# Designing a minibinder for a bacterial YheU family protein

The target is a bacterial YheU family protein: MLIPYDALLQLPKETLANLIREYLLGQVEDGSFTSLDEQELSGAIVQCQQALKQGKLVLEYSEEEESFAIRHADQVAKRQD

The starting binder is: NELRKKFEELIDDAIEIFEYIMKEESIENLISYIEDMFENNSPKMALHFLKFILTYSRGELKRVAKEKGDLEEIMEKYEKLMKKIKEALN

Computed backbone of the complex, before any changes:
């Protein structure tokens, strides 16, 4: 189940940023323990916000995991097919 | 039914928390969306969404509550709310 971008706009201003920050930090831990500096992290958050606006990233509800997570839109479409 | 009554109580509690970190108009729109999710999709999905929002709001809530001098009171309410949501999901 996908959450529309209009609903994401209603979140507390820092909540969406924190969600994206945790998503990005999770990807860093998955690949290495190299951290992003503050400038790189801020830029990546803005890019993810634009990707969510454009529909390239989506917020998905997984009934199996009973949780929400940011997913690449191509991965969600492939899984549901 | 009993889940709907719990949901309404959770929403009232959540509004009190959201007033620290959101504008009134955004609260109204967000609550309306969560209520729509409860009625038209799934009660469990709506509760998970509420829990999700609160989870990622904890840091900002703590910061604002500290600035207002309400830190201990509001964080206690937040933790009780999170516990109630988790119990409703079980």
């Amino acid at each position: 189940m996908l959450i529309p971008y209009d609903a994401l706009l209603q979140l507390p201003k820092e909540t969406l940023a924190n969600l994206i920050r945790e998503y990005l930090l999770g990807q860093v831990e998955d690949g290495s323990f190299t951290s992003l500096d503050e400038q790189e992290l801020s830029g990546a958050i803005v890019q993810c916000q634009q990707a969510l606006k454009q529909g390239k990233l989506v917020l998905e509800y997984s009934e199996e995991e009973e949780s929400f997570a940011i997913r690449h839109a191509d991965q969600v479409a492939k899984r549901q097919d | 039914n009993e889940l709907r009554k719990k949901f309404e109580e959770l929403i009232d509690d959540a509004i009190e928390i959201f007033e620290y970190i959101m504008k009134e108009e955004s609260i109204e729109n967000l609550i309306s969306y969560i209520e729509d999710m409860f009625e038209n999709n799934s009660p469990k999905m709506a509760l998970h969404f509420l829990k999700f929002i609160l989870t990622y709001s904890r840091g900002e809530l703590k910061r604002v509550a500290k600035e207002k001098g309400d830190l201990e009171e509001i964080m206690e309410k937040y933790e009780k709310l999170m516990k109630k949501i988790k119990e409703a999901l079980n």

All structures and outcomes here are computed predictions, with no experimental check.

## The middle of the binder's third helix

What do H48N, F52M and Y56G do together? The binder's His48 touches the target's Tyr61 and Glu66, Phe52 meets target Leu19, Leu59 and Phe68, and Tyr56 lies across target Thr15, Asn18, Leu19 and Glu22. The predicted effect is neutral, so the starting design remains the current lead. Asn48 hydrogen-bonds to target Tyr61, Met52 keeps phenylalanine's partners, and Gly56 retains only a backbone hydrogen bond to target Asn18. New binder contacts with target Pro12 may offset the lost ring.

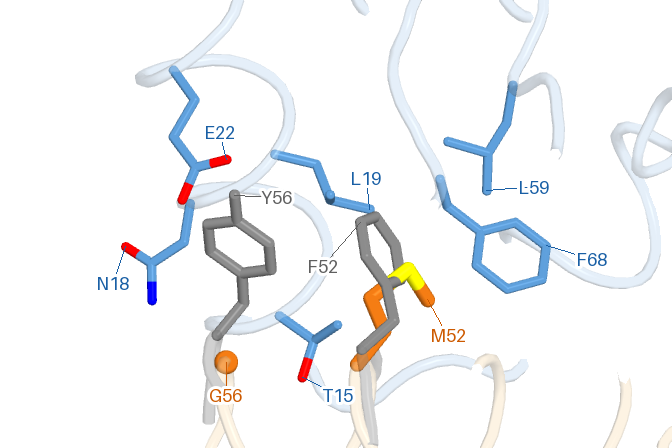
Y56G and F52M near target Asn18, Leu19 and Phe68, with old side chains gray, new ones orange and target residues blue. These views use one predicted model apiece and draw its polar contacts as dashes; some don't hold up in repeat predictions, and the text doesn't count them.

What if F52M and Y56G come instead with K23S, at a loop lysine with no steady target contact? Again the prediction is essentially unchanged, and nothing is kept. Ser23 also stays off the target, while Met52 reaches target Leu19 and Phe68.

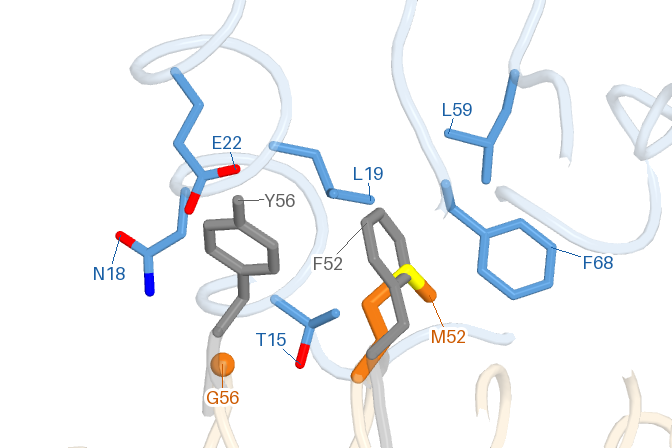
Y56G and F52M beside target Thr15, Leu19 and Phe68.

How does F52M fare with F49Y, where phenylalanine rests on the target's Ile3 and Phe68? The predicted effect is positive, and both replacements enter the current lead. Tyr49 keeps those partners, Met52 gives up target Leu59, and the binder's Ile53 and Ser57 settle against target Pro12. The pair may fit this hydrophobic surface better, though neither can be credited alone.

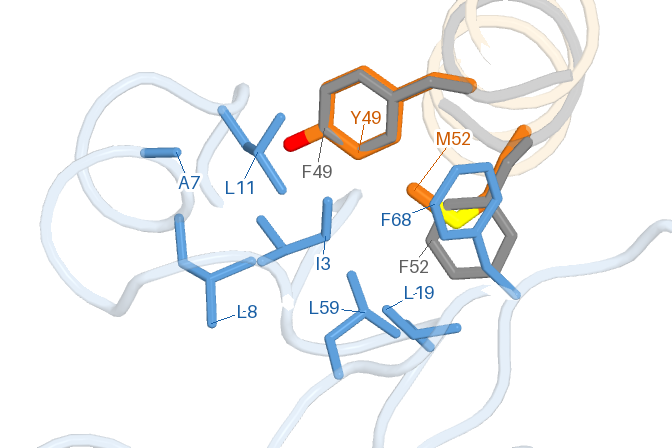
F49Y and F52M among target Ile3, Leu19 and Phe68.

## Around the target's Pro12 and Glu14

Do L30M and E60V help? The binder's Leu30 grazes target Gln10 and Leu11, and Glu60 sits against the like-charged target Glu14. The predicted effect is negligible, and the current lead stands. Met30 remains marginal, and Val60 touches target Glu14 without repelling it. Lost contacts with target Ile3 and Pro12 may cancel that relief.

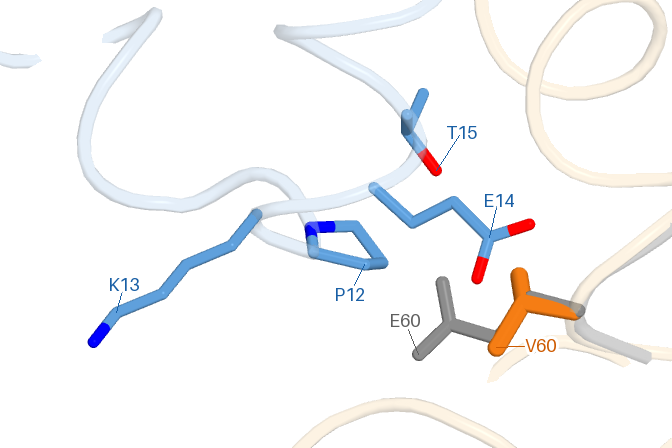
E60V beside target Glu14 and Thr15.

What about E25Y, M52R and S57A? The binder's Glu25 brushes target Gln10, Met52 meets target Leu19 and Phe68, and Ser57 touches target Pro12. Here the predicted effect is negative. Tyr25 and Ala57 keep similar contacts, but Arg52 loses target Phe68. A charge probably suits this greasy patch poorly.

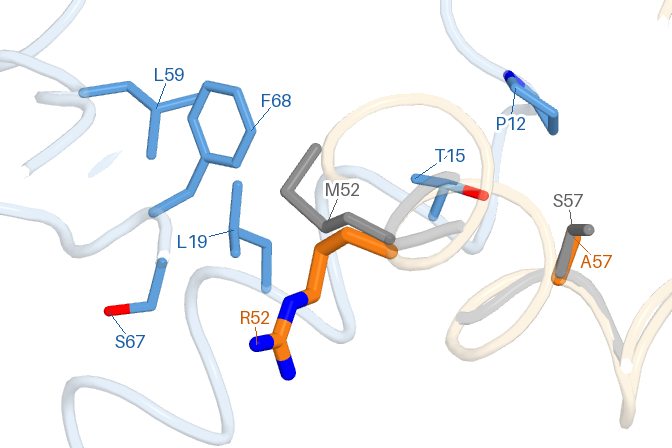
M52R and S57A near target Pro12, Leu19 and Phe68.

Suppose I21L, Y56G and E60Q are combined, where the binder's Ile21 rests on target Pro12, Tyr56 covers the target helix and Glu60 faces target Glu14? This round has a negative predicted effect. Leu21 hardly reaches the proline and Gly56 has no side chain to pack, losses that likely outweigh any benefit from uncharged Gln60.

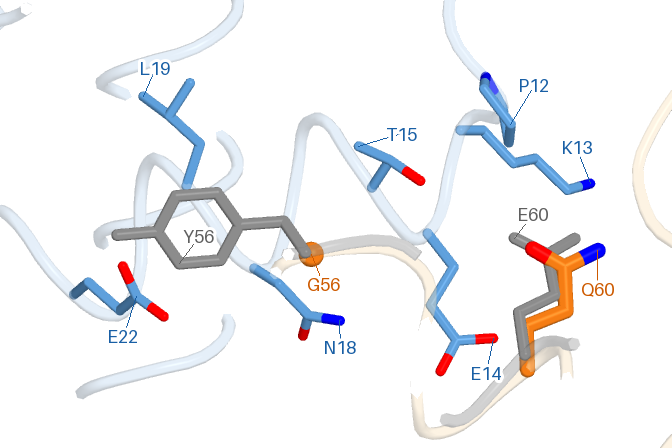
Y56G and E60Q along target Glu14, Asn18 and Leu19.

What follows from Y33P, Y49F and E60V? The binder's Tyr33 covers target Ile3, Pro4 and Ala7, Tyr49 meets target Ile3 and Phe68, and Glu60 adjoins target Glu14. The effect is predicted to be negative. Phe49 keeps its partners and Val60 makes only glancing contact. Pro33 retains just target Ala7, and proline may also distort the binder's second helix.

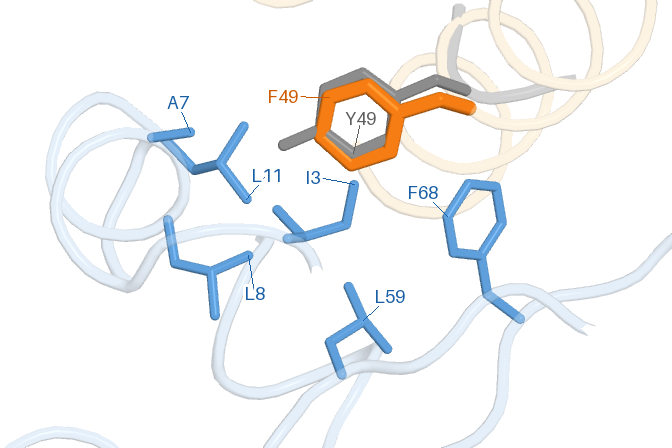
Y49F among target Ile3, Leu11 and Phe68.

And S42N, K44R and E60Q? The binder's Ser42 has no steady contact, Lys44 forms a salt bridge with target Glu66, and Glu60 still faces target Glu14. The predicted effect is positive, making this the current lead. Asn42 brushes target Tyr61 and Glu63, Arg44 preserves the bridge, and the binder's Ser57 trades target Pro12 for a hydrogen bond to target Thr15. Gln60 removes a repulsion, which plausibly helps, although losing that charge was not enough in earlier combinations.

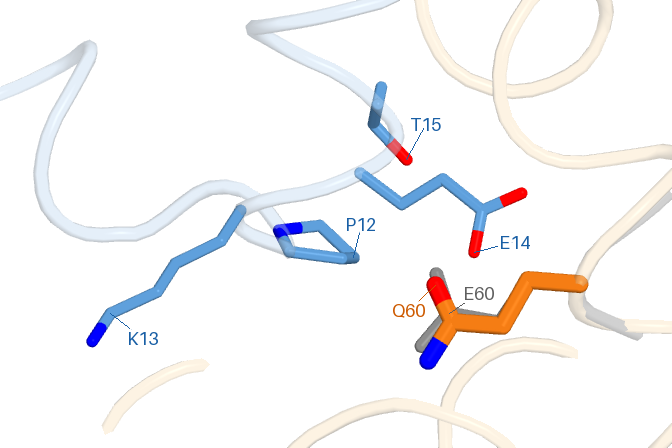
E60Q near target Pro12, Glu14 and Thr15.

## The target's N-terminus and strands

How do M22W, N41L and Y56H perform? The binder's Met22 touches target Pro12, Asn41 grazes target Met1, and Tyr56 spans target Thr15 to Glu22. The predicted effect is strongly negative. Yet Trp22 keeps its partner, Leu41 packs against target Met1, and His56 adds a hydrogen bond to target Glu22. The cost may lie elsewhere, since the binder's Asn29 leaves target Gln10 and Tyr33 leaves target Ile3.

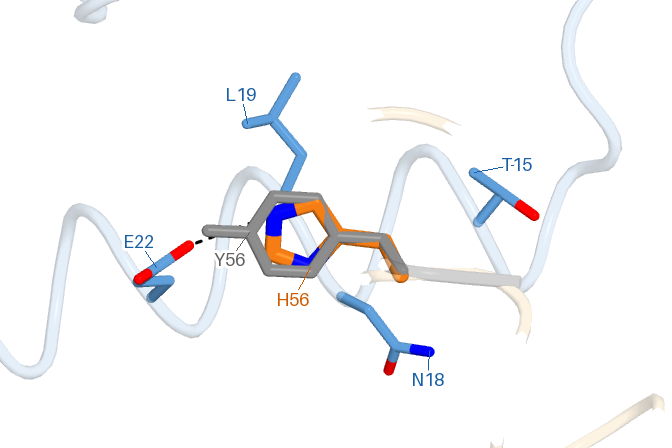
Y56H against target Asn18, Leu19 and Glu22.

What happens with M45I, Y49W and M52N? These binder positions all touch target Phe68, with Met45 also reaching target Met1 and Tyr61, Tyr49 target Ile3, and Met52 target Leu19. A large negative effect is predicted. Trp49 reaches further, to target Leu8, Leu11, Leu19 and Leu59, but Ile45 loses target Phe68 and Asn52 scarcely meets it. A bulky ring may crowd its neighbors, and polar asparagine is probably a poor partner for this patch.

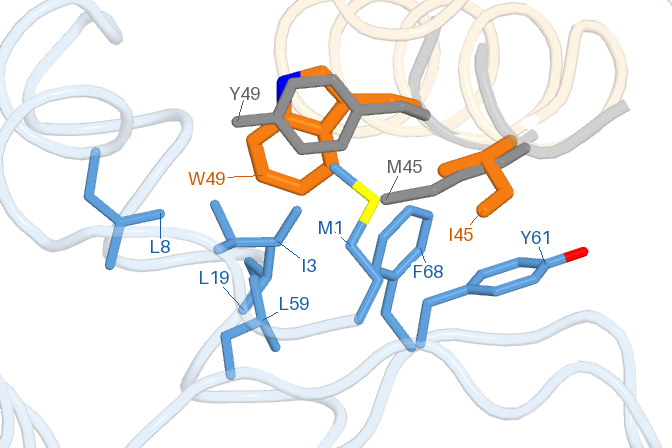
Y49W and M45I among target Met1, Ile3, Tyr61 and Phe68.

What of H48S, Y49F and M52L? The binder's His48 touches target Tyr61, Glu66 and Phe68 and hydrogen-bonds to the Glu66 backbone, while Tyr49 and Met52 flank that phenylalanine. The predicted effect comes out negative. Phe49 and Leu52 keep their partners, but Ser48 holds only target Phe68, so its shorter reach is a plausible cause.

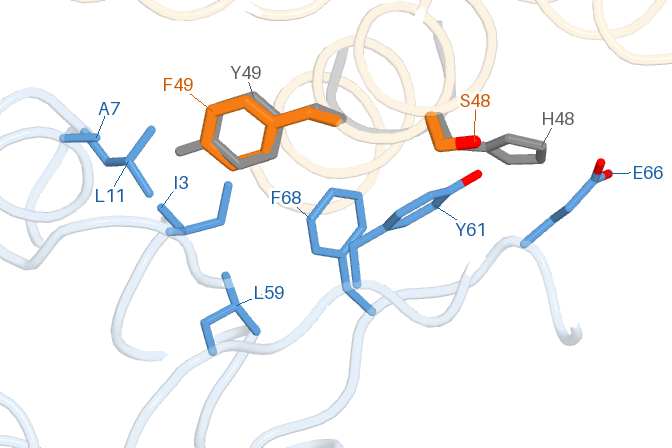
Y49F and H48S near target Tyr61, Glu66 and Phe68.

Do N41I, K86D and A88I matter, given that the binder's Asn41 only skims target Met1 and the other positions lack steady contacts? Their predicted effect is positive, and all join the current lead. Ile41 packs against target Met1, a sensible hydrophobic pairing, though Leu41 made that contact in a losing round. Asp86 and Ile88 stay off the target, so contacts cannot explain any part they play.

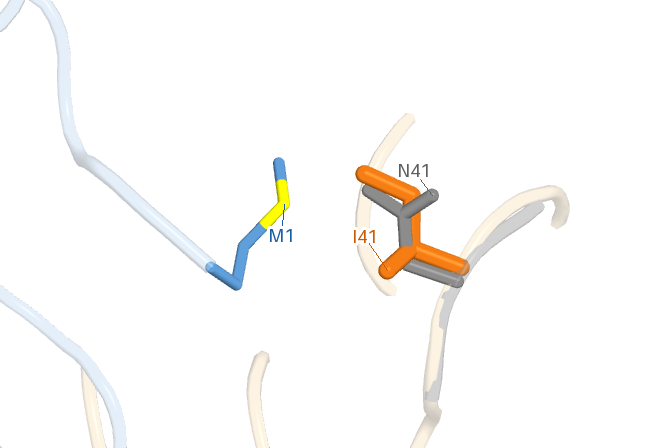
N41I beside target Met1.

## Along the target's Thr15 to Glu22

What comes of L30I and Y56G, where the binder's Leu30 touches target Leu11 and Tyr56 covers this helical stretch? The predicted effect is sharply negative. Ile30 keeps its partner and adds target Gln10, but Gly56 leaves only the backbone bond, and the binder's Ile21 and Ser26 lose target Pro12 and Gln10. The missing ring probably matters, although its removal was tolerated in the starting design alongside F52M.

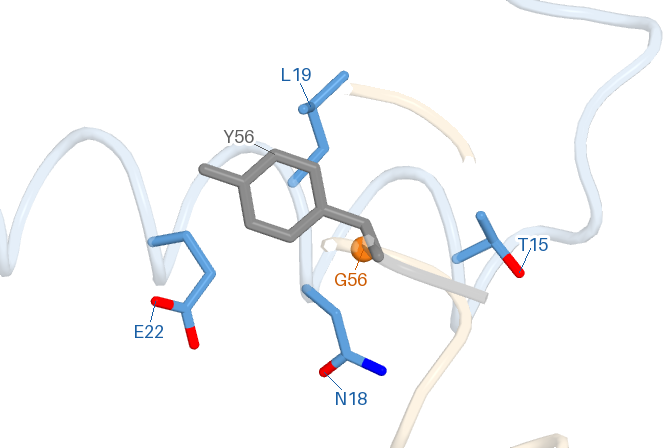
Y56G opposite target Thr15, Asn18, Leu19 and Glu22.

What if Y56G accompanies I21L and T55E, with the binder's Ile21 on target Pro12 and Thr55 making no steady contact? A negative effect is predicted. Leu21 keeps the proline and Glu55 finds no partner, again suggesting the lost tyrosine packing as a cause.

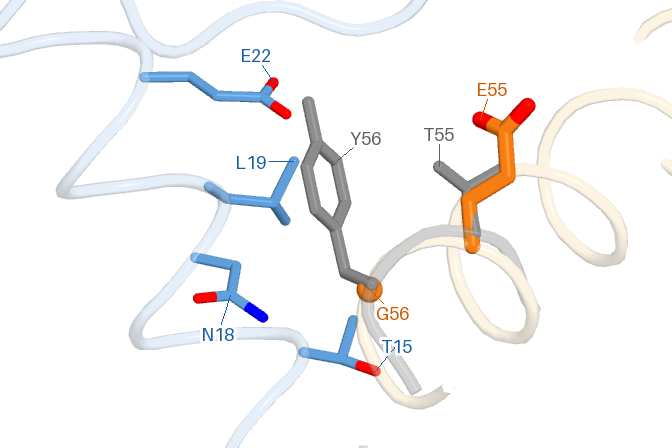
Y56G and T55E near target Asn18 and Glu22.

How about Y49I, Y56T and R63K? The binder's Tyr49 meets target Ile3 and Phe68, Tyr56 lies along the target helix, and Arg63 forms a salt bridge with target Glu14. The predicted effect is large and negative. Ile49 loses target Ile3, Thr56 loses target Thr15 and Glu22, and Lys63 drops the bridge. Each shorter side chain may simply fall short.

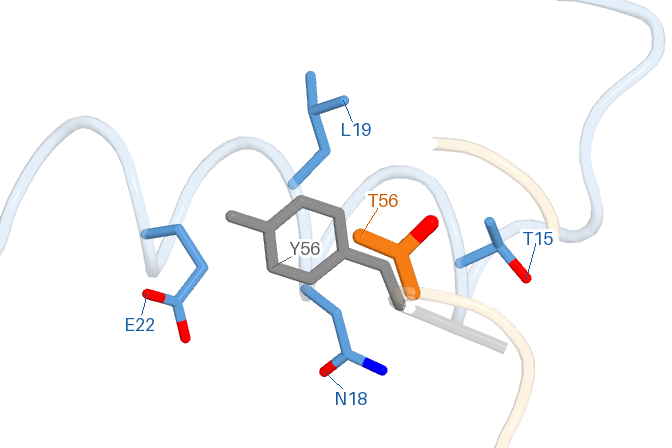
Y56T facing target Asn18 and Leu19.

Where do I41V, Y56L and S57Q lead? The binder's Ile41 touches target Met1, Tyr56 extends to target Glu22, and Ser57 hydrogen-bonds to target Thr15. The prediction shows a strongly negative effect. Val41 and Gln57 keep their partners, but Leu56 misses target Glu22, and the binder's Ile21, Ser26 and Met52 lose contacts. Small shifts may add up to a poorer fit.

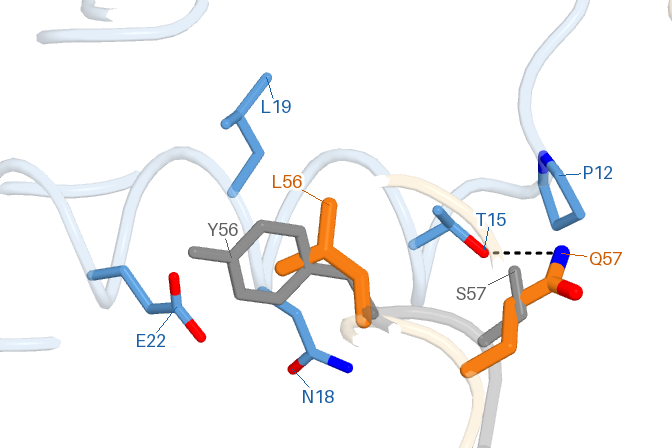
Y56L and S57Q near target Thr15, Asn18 and Leu19.

## What this target wants

The best design carries N41I, S42N, K44R, F49Y, F52M, E60Q, K86D and A88I. It is predicted to be far better than the start, with a confidently modelled interface: NELRKKFEELIDDAIEIFEYIMKEESIENLISYIEDMFENINPRMALHYLKMILTYSRGQLKRVAKEKGDLEEIMEKYEKLMKKIDEILN

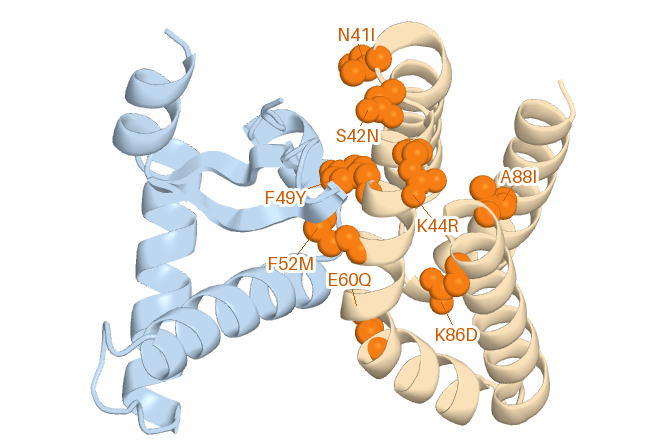
The final complex, with the target pale blue, the binder pale orange and side chains that differ from the start as orange spheres.

The predictions favor a hydrophobic center, with binder Met45, Tyr49 and Met52 around the target's Phe68, Tyr33 over its Ile3 and Ile41 against its Met1. They favor long-reaching rings at binder His48 and Tyr56, covering the target's strand residues and helix respectively. At the edges, they favor binder Arg44 and Arg63 opposite target Glu66 and Glu14, uncharged Gln60, Ile21 against target Pro12, and small polar Ser57 beside target Thr15.

They argue against charged or polar residues at binder position 52, proline at 33, and tryptophan at 22 or 49. Replacing Tyr56 never improves a prediction. Because replacements always came in groups, these preferences remain inferences, and an added contact alone does not promise a better design.